# Variants of a nanobody against a Xanthomonadales zinc-ribbon protein

The target is a zinc-ribbon domain containing protein from a Xanthomonadales bacterium.

Target sequence: MATRPHGSAVCNPAALAPSNSYSVPAFVTRGWYEDLPFCCKDCGAEEIWRATQQKWWYEVAKGDVATTAVRCRLCRRRERDRQRRERERSLAGQWAKAQRQGQA

Starting nanobody sequence: EVQLQASGGGLVQPGGSLRLSCAASGITSSIISTSWYRQAPGKQREVVATINSEGDIAYQDSVEGRFTISRDMAKNTVYLQMNSLKPEDTAVYFCNALVLEGGPVNYWGQGTQVTVSS

Structure prediction before any mutation:
Amino acid sequence: MATRPHGSAVCNPAALAPSNSYSVPAFVTRGWYEDLPFCCKDCGAEEIWRATQQKWWYEVAKGDVATTAVRCRLCRRRERDRQRRERERSLAGQWAKAQRQGQA
Amino acid sequence: EVQLQASGGGLVQPGGSLRLSCAASGITSSIISTSWYRQAPGKQREVVATINSEGDIAYQDSVEGRFTISRDMAKNTVYLQMNSLKPEDTAVYFCNALVLEGGPVNYWGQGTQVTVSS
């Protein structure tokens, strides 16, 4: 039997996004989030995903409970910028095609 | 059919105490945790205290040291002892069971009103 450690954040399972997985995340079973060290998959930087950031991600942003932090802040920004540029190129191509065909 | 029966609410003066009870029936699958939630008018429902099948306990910061969650496994009953009550504790209190039925499923009891007022 353990009591929630200082610096952790209480988990509200009723606020979590629905999951189709039979596995229950440890923070649900435990009842709280704890700071989670990880290494950035892109650059190898050692990072900490804070308990309060996890609470926000899972309970407010409704992030999938099977997901976890894998990139540091800089590499996340770089990845978002890359994805944004790809969407912009894709939309520009769709718009150019629509103009040639007469917009339907 | 899973049923959760909450009781023990009432009107108390600041500094007073109440003990809430939540009796569970109809649970045929593994219980992950049992929790007390509360909802004040105009606010979101929030978790106050939780106890899991291993006996691990978590409290919301605002109630830690004043509230105590406990359970009687033989009676399938969870309790919330609320001491040193403050007007900001005024809310409808709900008990909740998180049960493993393929995946985690929340079950709710009806609310019991707790009012702390002079």

Every structure and every effect on binding below is a computed prediction, not a measurement.

## 1. D56L/N106D

The D56L/N106D variant's affinity is estimated to be lower than that of the starting design, which serves as the template. Binder D56, in CDR2, hydrogen-bonds to the backbone of target A2 and rests against A2 and W32, while N106, in CDR3, lies against target A14. Leucine cannot make a side-chain hydrogen bond, and D106 would put a charge beside a nonpolar residue. The variant cannot be placed reliably on the target, and either edit may be responsible. Neither is carried forward.

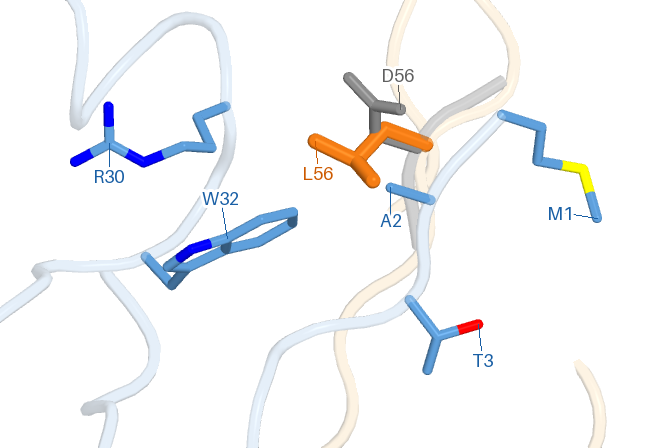
D56L laid onto the template's pose, with the old side chain gray, the new one orange and target residues, including A2, R30 and W32, blue. These views use one predicted model apiece and draw its polar contacts as dashes; the text counts only contacts that most of the models share.

## 2. S33I/Y59V

Variant S33I/Y59V shows a predicted gain in affinity. In CDR1, S33 has no steady contact, whereas I33 just reaches target P13 and V28 through G31. Binder position 59, in CDR2, hydrogen-bonds to target R4 through its own backbone, and valine preserves that bond. Elsewhere, binder A58 gains contact with target V10, and binder L98 loses target P13. The added nonpolar reach at 33 may help, although the edits are not tested separately. This variant becomes the template.

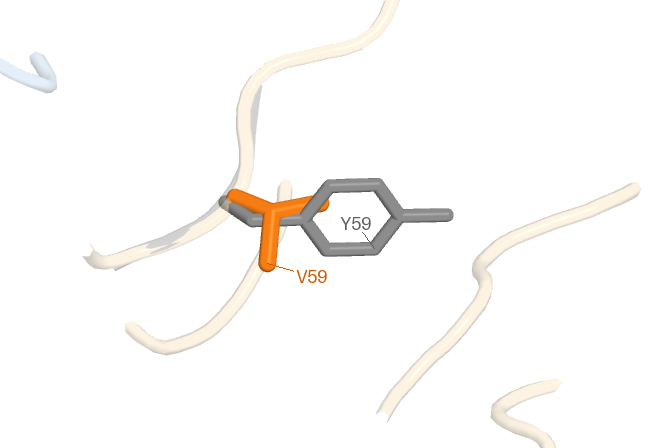
Y59V, with no target residue near enough to be drawn.

## 3. I33K/I57L

I33K/I57L is predicted to leave the binder's hold far looser than the template's. No dependable bound arrangement emerges. Lysine would bring a charge near target P13, V28 and the positive R30. Binder I57, in CDR2, pairs its backbone with those of target A2 and R4, and leucine may support that extended conformation less well than β-branched isoleucine. Either could explain the loss, and the template stays.

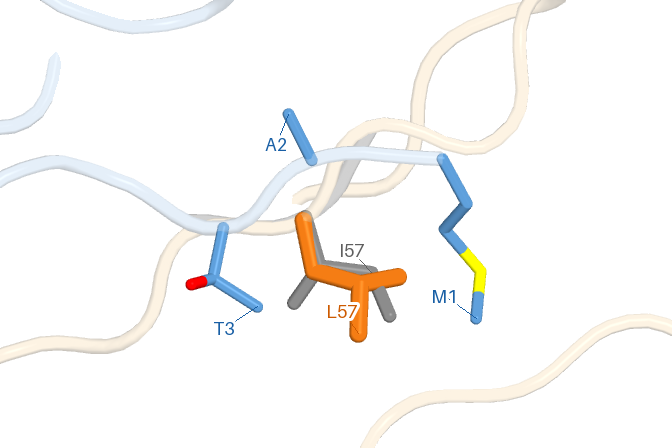
I57L laid onto the template's pose, beside target M1, A2 and T3.

## 4. I33L/G55L

For I33L/G55L, modelled binding persists about unchanged relative to the template. Light contacts become closer ones: binder L33 settles against target P13 and G31, and L55, in CDR2, meets target M1, where glycine only grazes M1 and A2. Binder I57 also gains target T3, and binder L98 regains target P13. Why these extra contacts bring no clear benefit is not evident. The template is retained.

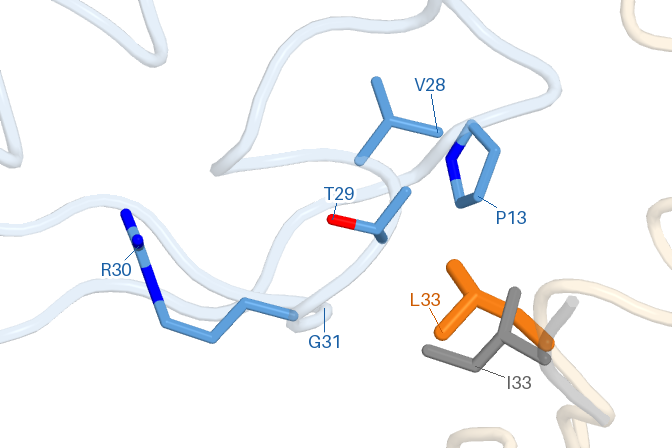
I33L among target P13, V28, T29, R30 and G31.

## 5. I32L

With I32L, predicted binding weakens. This CDR1 residue lies against target V24 both before and after the edit, so the contacts alone do not explain the loss. Because the two side chains are isomers, a reasonable inference is that the site is sensitive to branching as well as hydrophobicity. The template keeps I32.

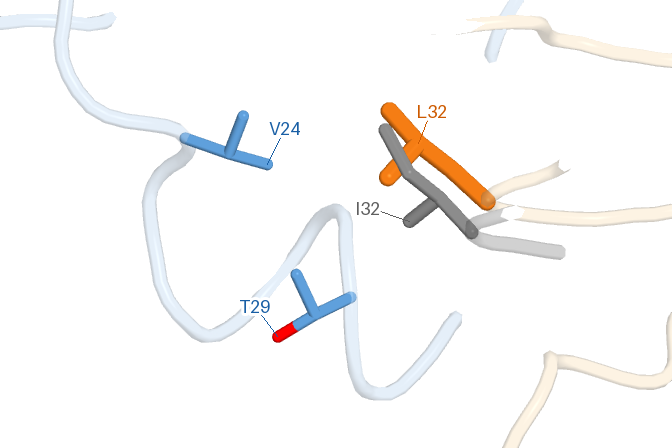
I32L beside target V24 and T29.

## 6. I32Y/G102R

According to the model, I32Y/G102R likely diminishes binding sharply. The complex is too uncertain to supply new contacts. In the template, I32 sits against target V24, and G102, in CDR3, skims target Y22. Both replacements are much larger, and arginine also adds charge and removes glycine's backbone freedom, so crowding or loop strain is plausible. Both edits are dropped.

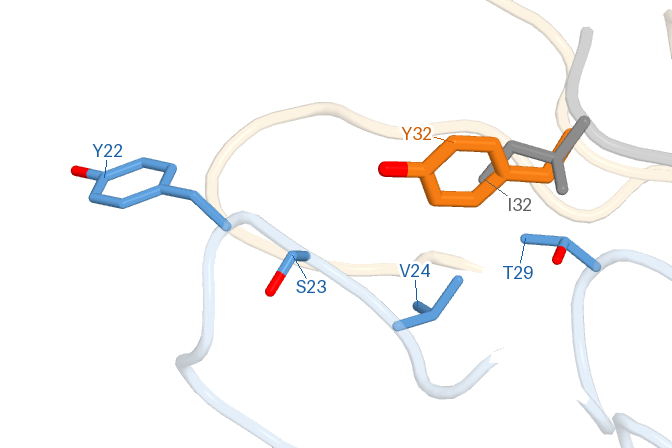
I32Y near target Y22, S23, V24 and T29.

## 7. E54Y

The E54Y variant's affinity is estimated to be close to the template's. Binder E54, in CDR2, only brushes target M1, and tyrosine adds an equally faint contact with target T29. The position appears to lie at the rim of the interface, where a ring finds little surface to bury. The edit is not adopted.

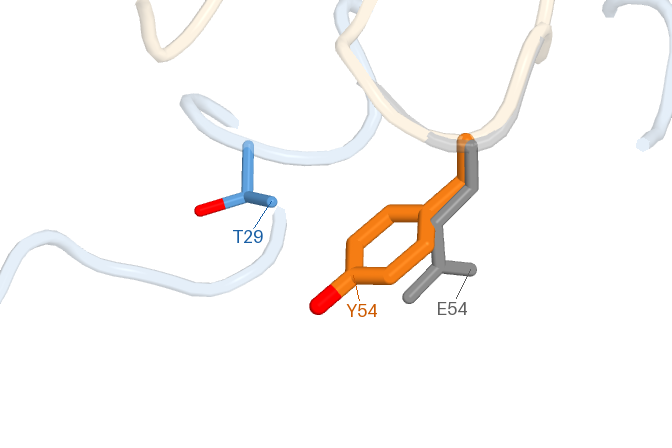
E54Y next to target T29.

## 8. E54S

Variant E54S shows essentially no change in computed affinity. Serine, like glutamate, makes only glancing contact with target M1. Acidic, aromatic and small polar residues all fare alike here, suggesting that this side chain contributes little. The template keeps E54.

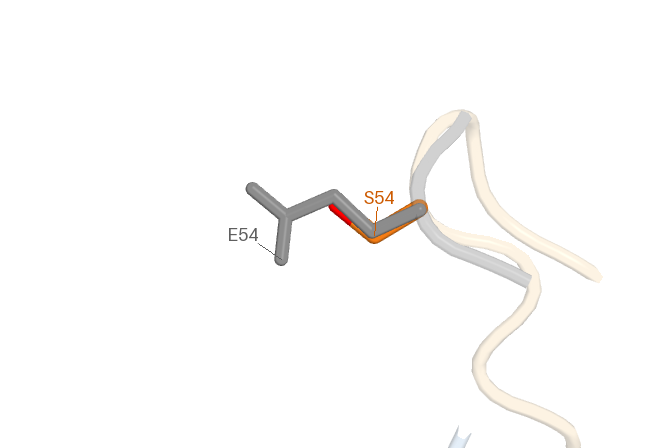
E54S, with no target residue close enough to appear.

## 9. A58P/G102S

A58P/G102S is expected to leave the binder's hold much looser. The variant has no trustworthy placement. In the template, A58 nestles against target R4 and V10, between binder residues 57 and 59, whose backbones both bond to the target. Proline could distort this stretch, though replacing the flexible G102 near target Y22 may also contribute. The template stands.

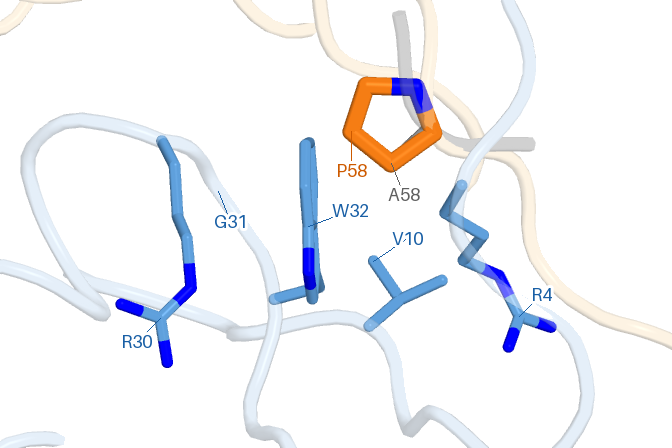
A58P among target R4, V10, R30, G31 and W32.

## 10. I32N

For I32N, predicted binding deteriorates greatly relative to the template. The model finds no convincing complex. Asparagine is near isoleucine in size but would present a polar amide to the methyl groups of target V24. Taken with I32L, this suggests that binder position 32 needs both nonpolar character and a particular shape. I32 remains.

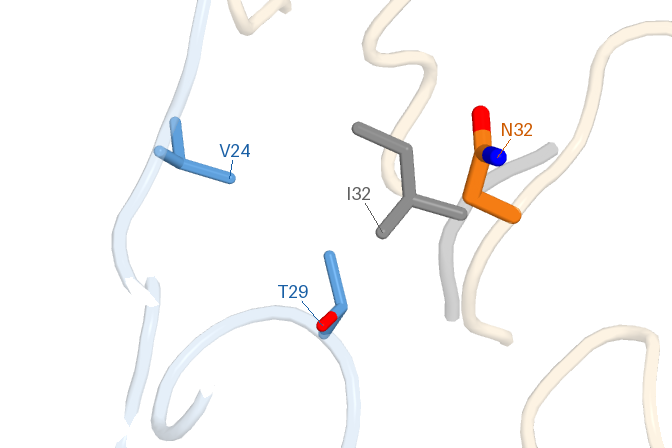
I32N beside target V24 and T29.

## 11. I33P

With I33P, modelled binding weakens severely. Binder I33 lightly contacts target P13 and V28 through G31, while proline's contacts cannot be assigned. Leucine is tolerated here in variant 4, so the trouble probably lies in the backbone: proline restricts its rotation and removes an amide hydrogen, directly beside the sensitive I32. The edit is discarded.

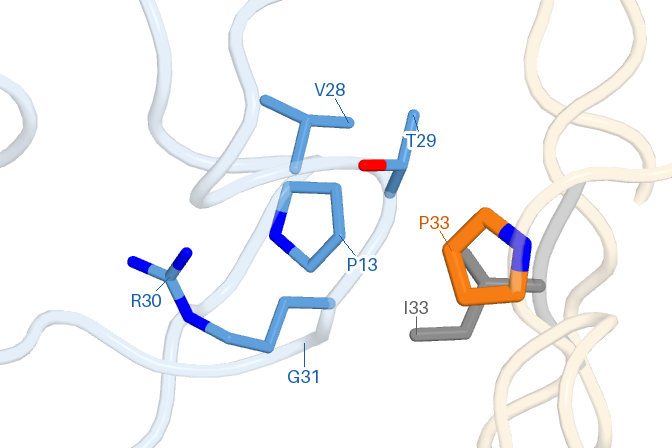
I33P near target P13 and V28 through G31.

## 12. T50M/I57Y

The model indicates that T50M/I57Y likely diminishes binding by a wide margin. How this variant would sit is unresolved. Binder T50, in CDR2, just reaches target C11 and G31, and there may be no room for the longer methionine. A bulky ring at 57 could also upset the backbone pairing with target A2 and R4. The two effects cannot be separated, and the template is unchanged.

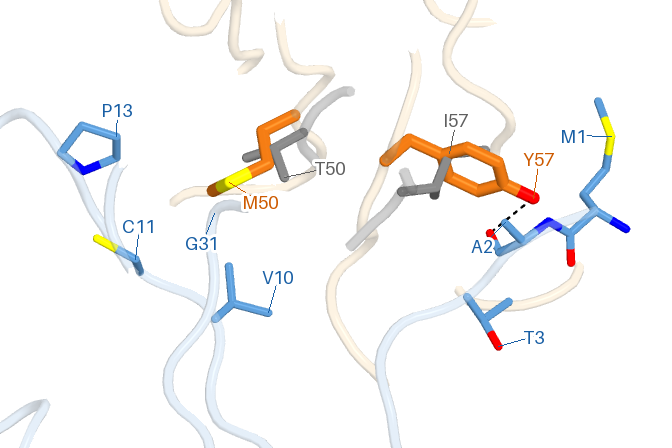
T50M and I57Y with target residues including A2, T3, C11 and G31.

## 13. T50Y/D56V

The T50Y/D56V variant's affinity is estimated to be far below the template's. Again the bound structure is uncertain. Tyrosine at 50 may crowd target C11 and G31, while valine at 56 forfeits the hydrogen bond to the backbone of target A2. Both variants that enlarge binder T50 fare badly, which hints at limited space, but each carries a second edit. The template stays.

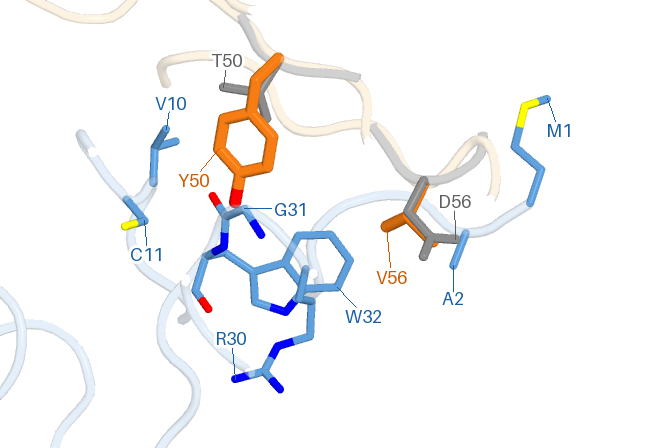
T50Y and D56V laid onto the template's pose, near target A2, C11, G31 and W32.

## 14. I32Y/D56W

Variant I32Y/D56W shows a large predicted loss in affinity. Without a reliable complex, only the old contacts offer clues. Tyrosine may be too bulky against target V24, as in variant 6. Tryptophan at 56 removes the carboxylate that bonds to target A2 and must fit beside target W32. Neither edit is isolated, and neither is kept.

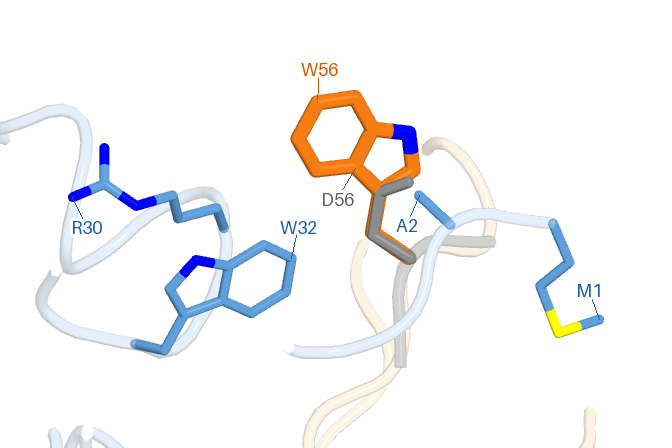
D56W near target M1, A2, R30 and W32.

## 15. G55D/D56L

G55D/D56L is predicted to leave the binder's hold tighter. The hydrogen bond from binder D56 to target A2 disappears, but D55 now pairs its backbone with that of A2. L56 lies against target R30 and W32, whose aliphatic stem and indole ring can suit a nonpolar partner, and binder I57 gains target T3.

D56L also appears in variant 1, which fares worse than its template. D55 may compensate for the lost bond here, or N106D may cause that earlier loss; the templates differ too. Both edits enter the template together.

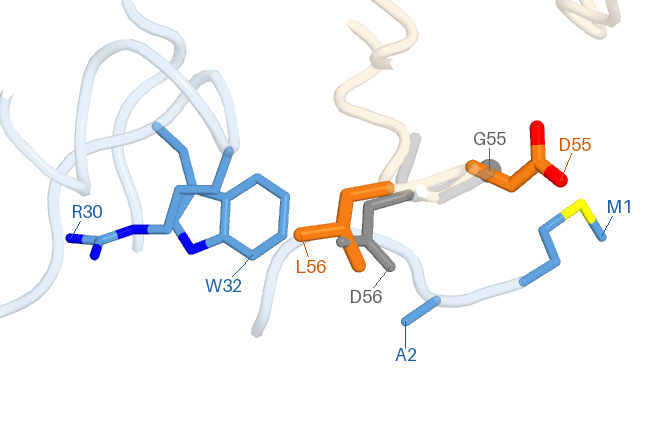
G55D and D56L beside target M1, A2, R30 and W32.

## 16. P104F

For P104F, computed binding improves on the updated template. In CDR3, P104 contacts only target S19, whereas F104 also reaches target L16, V24, V28 and V65. The aromatic ring probably helps by covering a hydrophobic patch beyond proline's reach. Binder I33 and L98 now rest against target P13, and binder L100 against target V24, although binder V47 loses target V10. The edit is carried forward.

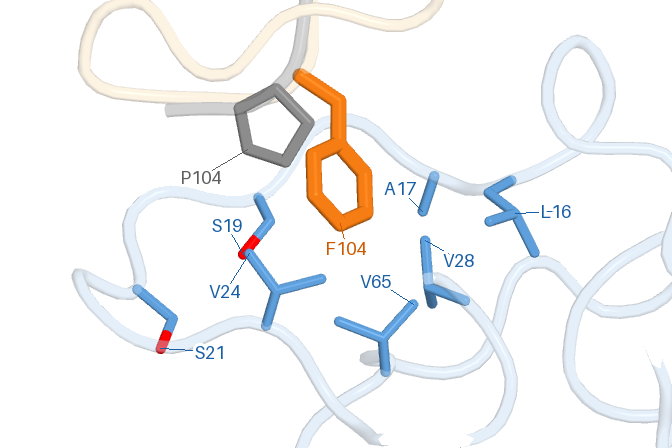
P104F among target residues including L16, S19, V24, V28 and V65.

## The resulting design

The best design of the series carries S33I/G55D/D56L/Y59V/P104F. It is predicted to bind far better than the starting nanobody, and its interface is modelled with confidence.

Final sequence: EVQLQASGGGLVQPGGSLRLSCAASGITSSIIITSWYRQAPGKQREVVATINSEDLIAVQDSVEGRFTISRDMAKNTVYLQMNSLKPEDTAVYFCNALVLEGGFVNYWGQGTQVTVSS

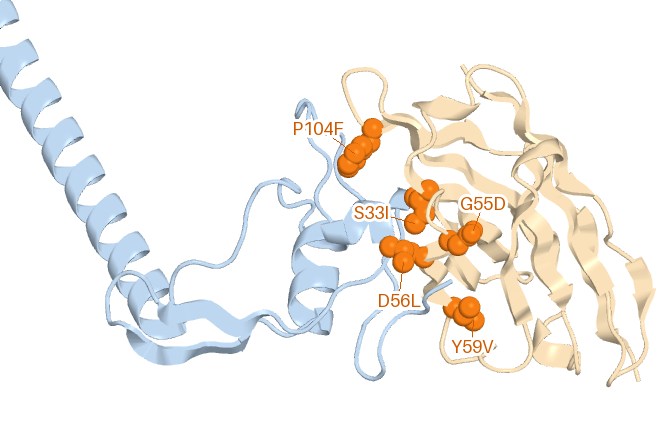
The whole final complex, with the target pale blue, the binder pale orange and the side chains that differ from the start as orange spheres.

## What this target wants from a binder

The predictions favor a CDR2 that pairs with the target's N-terminal segment. The backbones of binder D55, I57 and V59 hydrogen-bond to target A2 and R4, and binder D61 forms a salt bridge with R4. Leucine at 56, accompanied by D55, suits target R30 and W32, while position 54 accepts varied side chains.

They also favor well-fitted nonpolar residues: isoleucine at 32 against target V24, isoleucine or leucine at 33 near target P13, and phenylalanine at 104 over target L16, V24, V28 and V65. Binder framework residues Y37, V47 and W108 cover target N12 and A14, though no variant tests them.

The clearest things to avoid are asparagine or even leucine at 32, and proline at 33. On the weaker evidence of paired edits, the predictions also disfavor tyrosine at 32, lysine at 33, larger residues at 50, proline at 58, aspartate at 106, and the replacements tried for I57 and G102.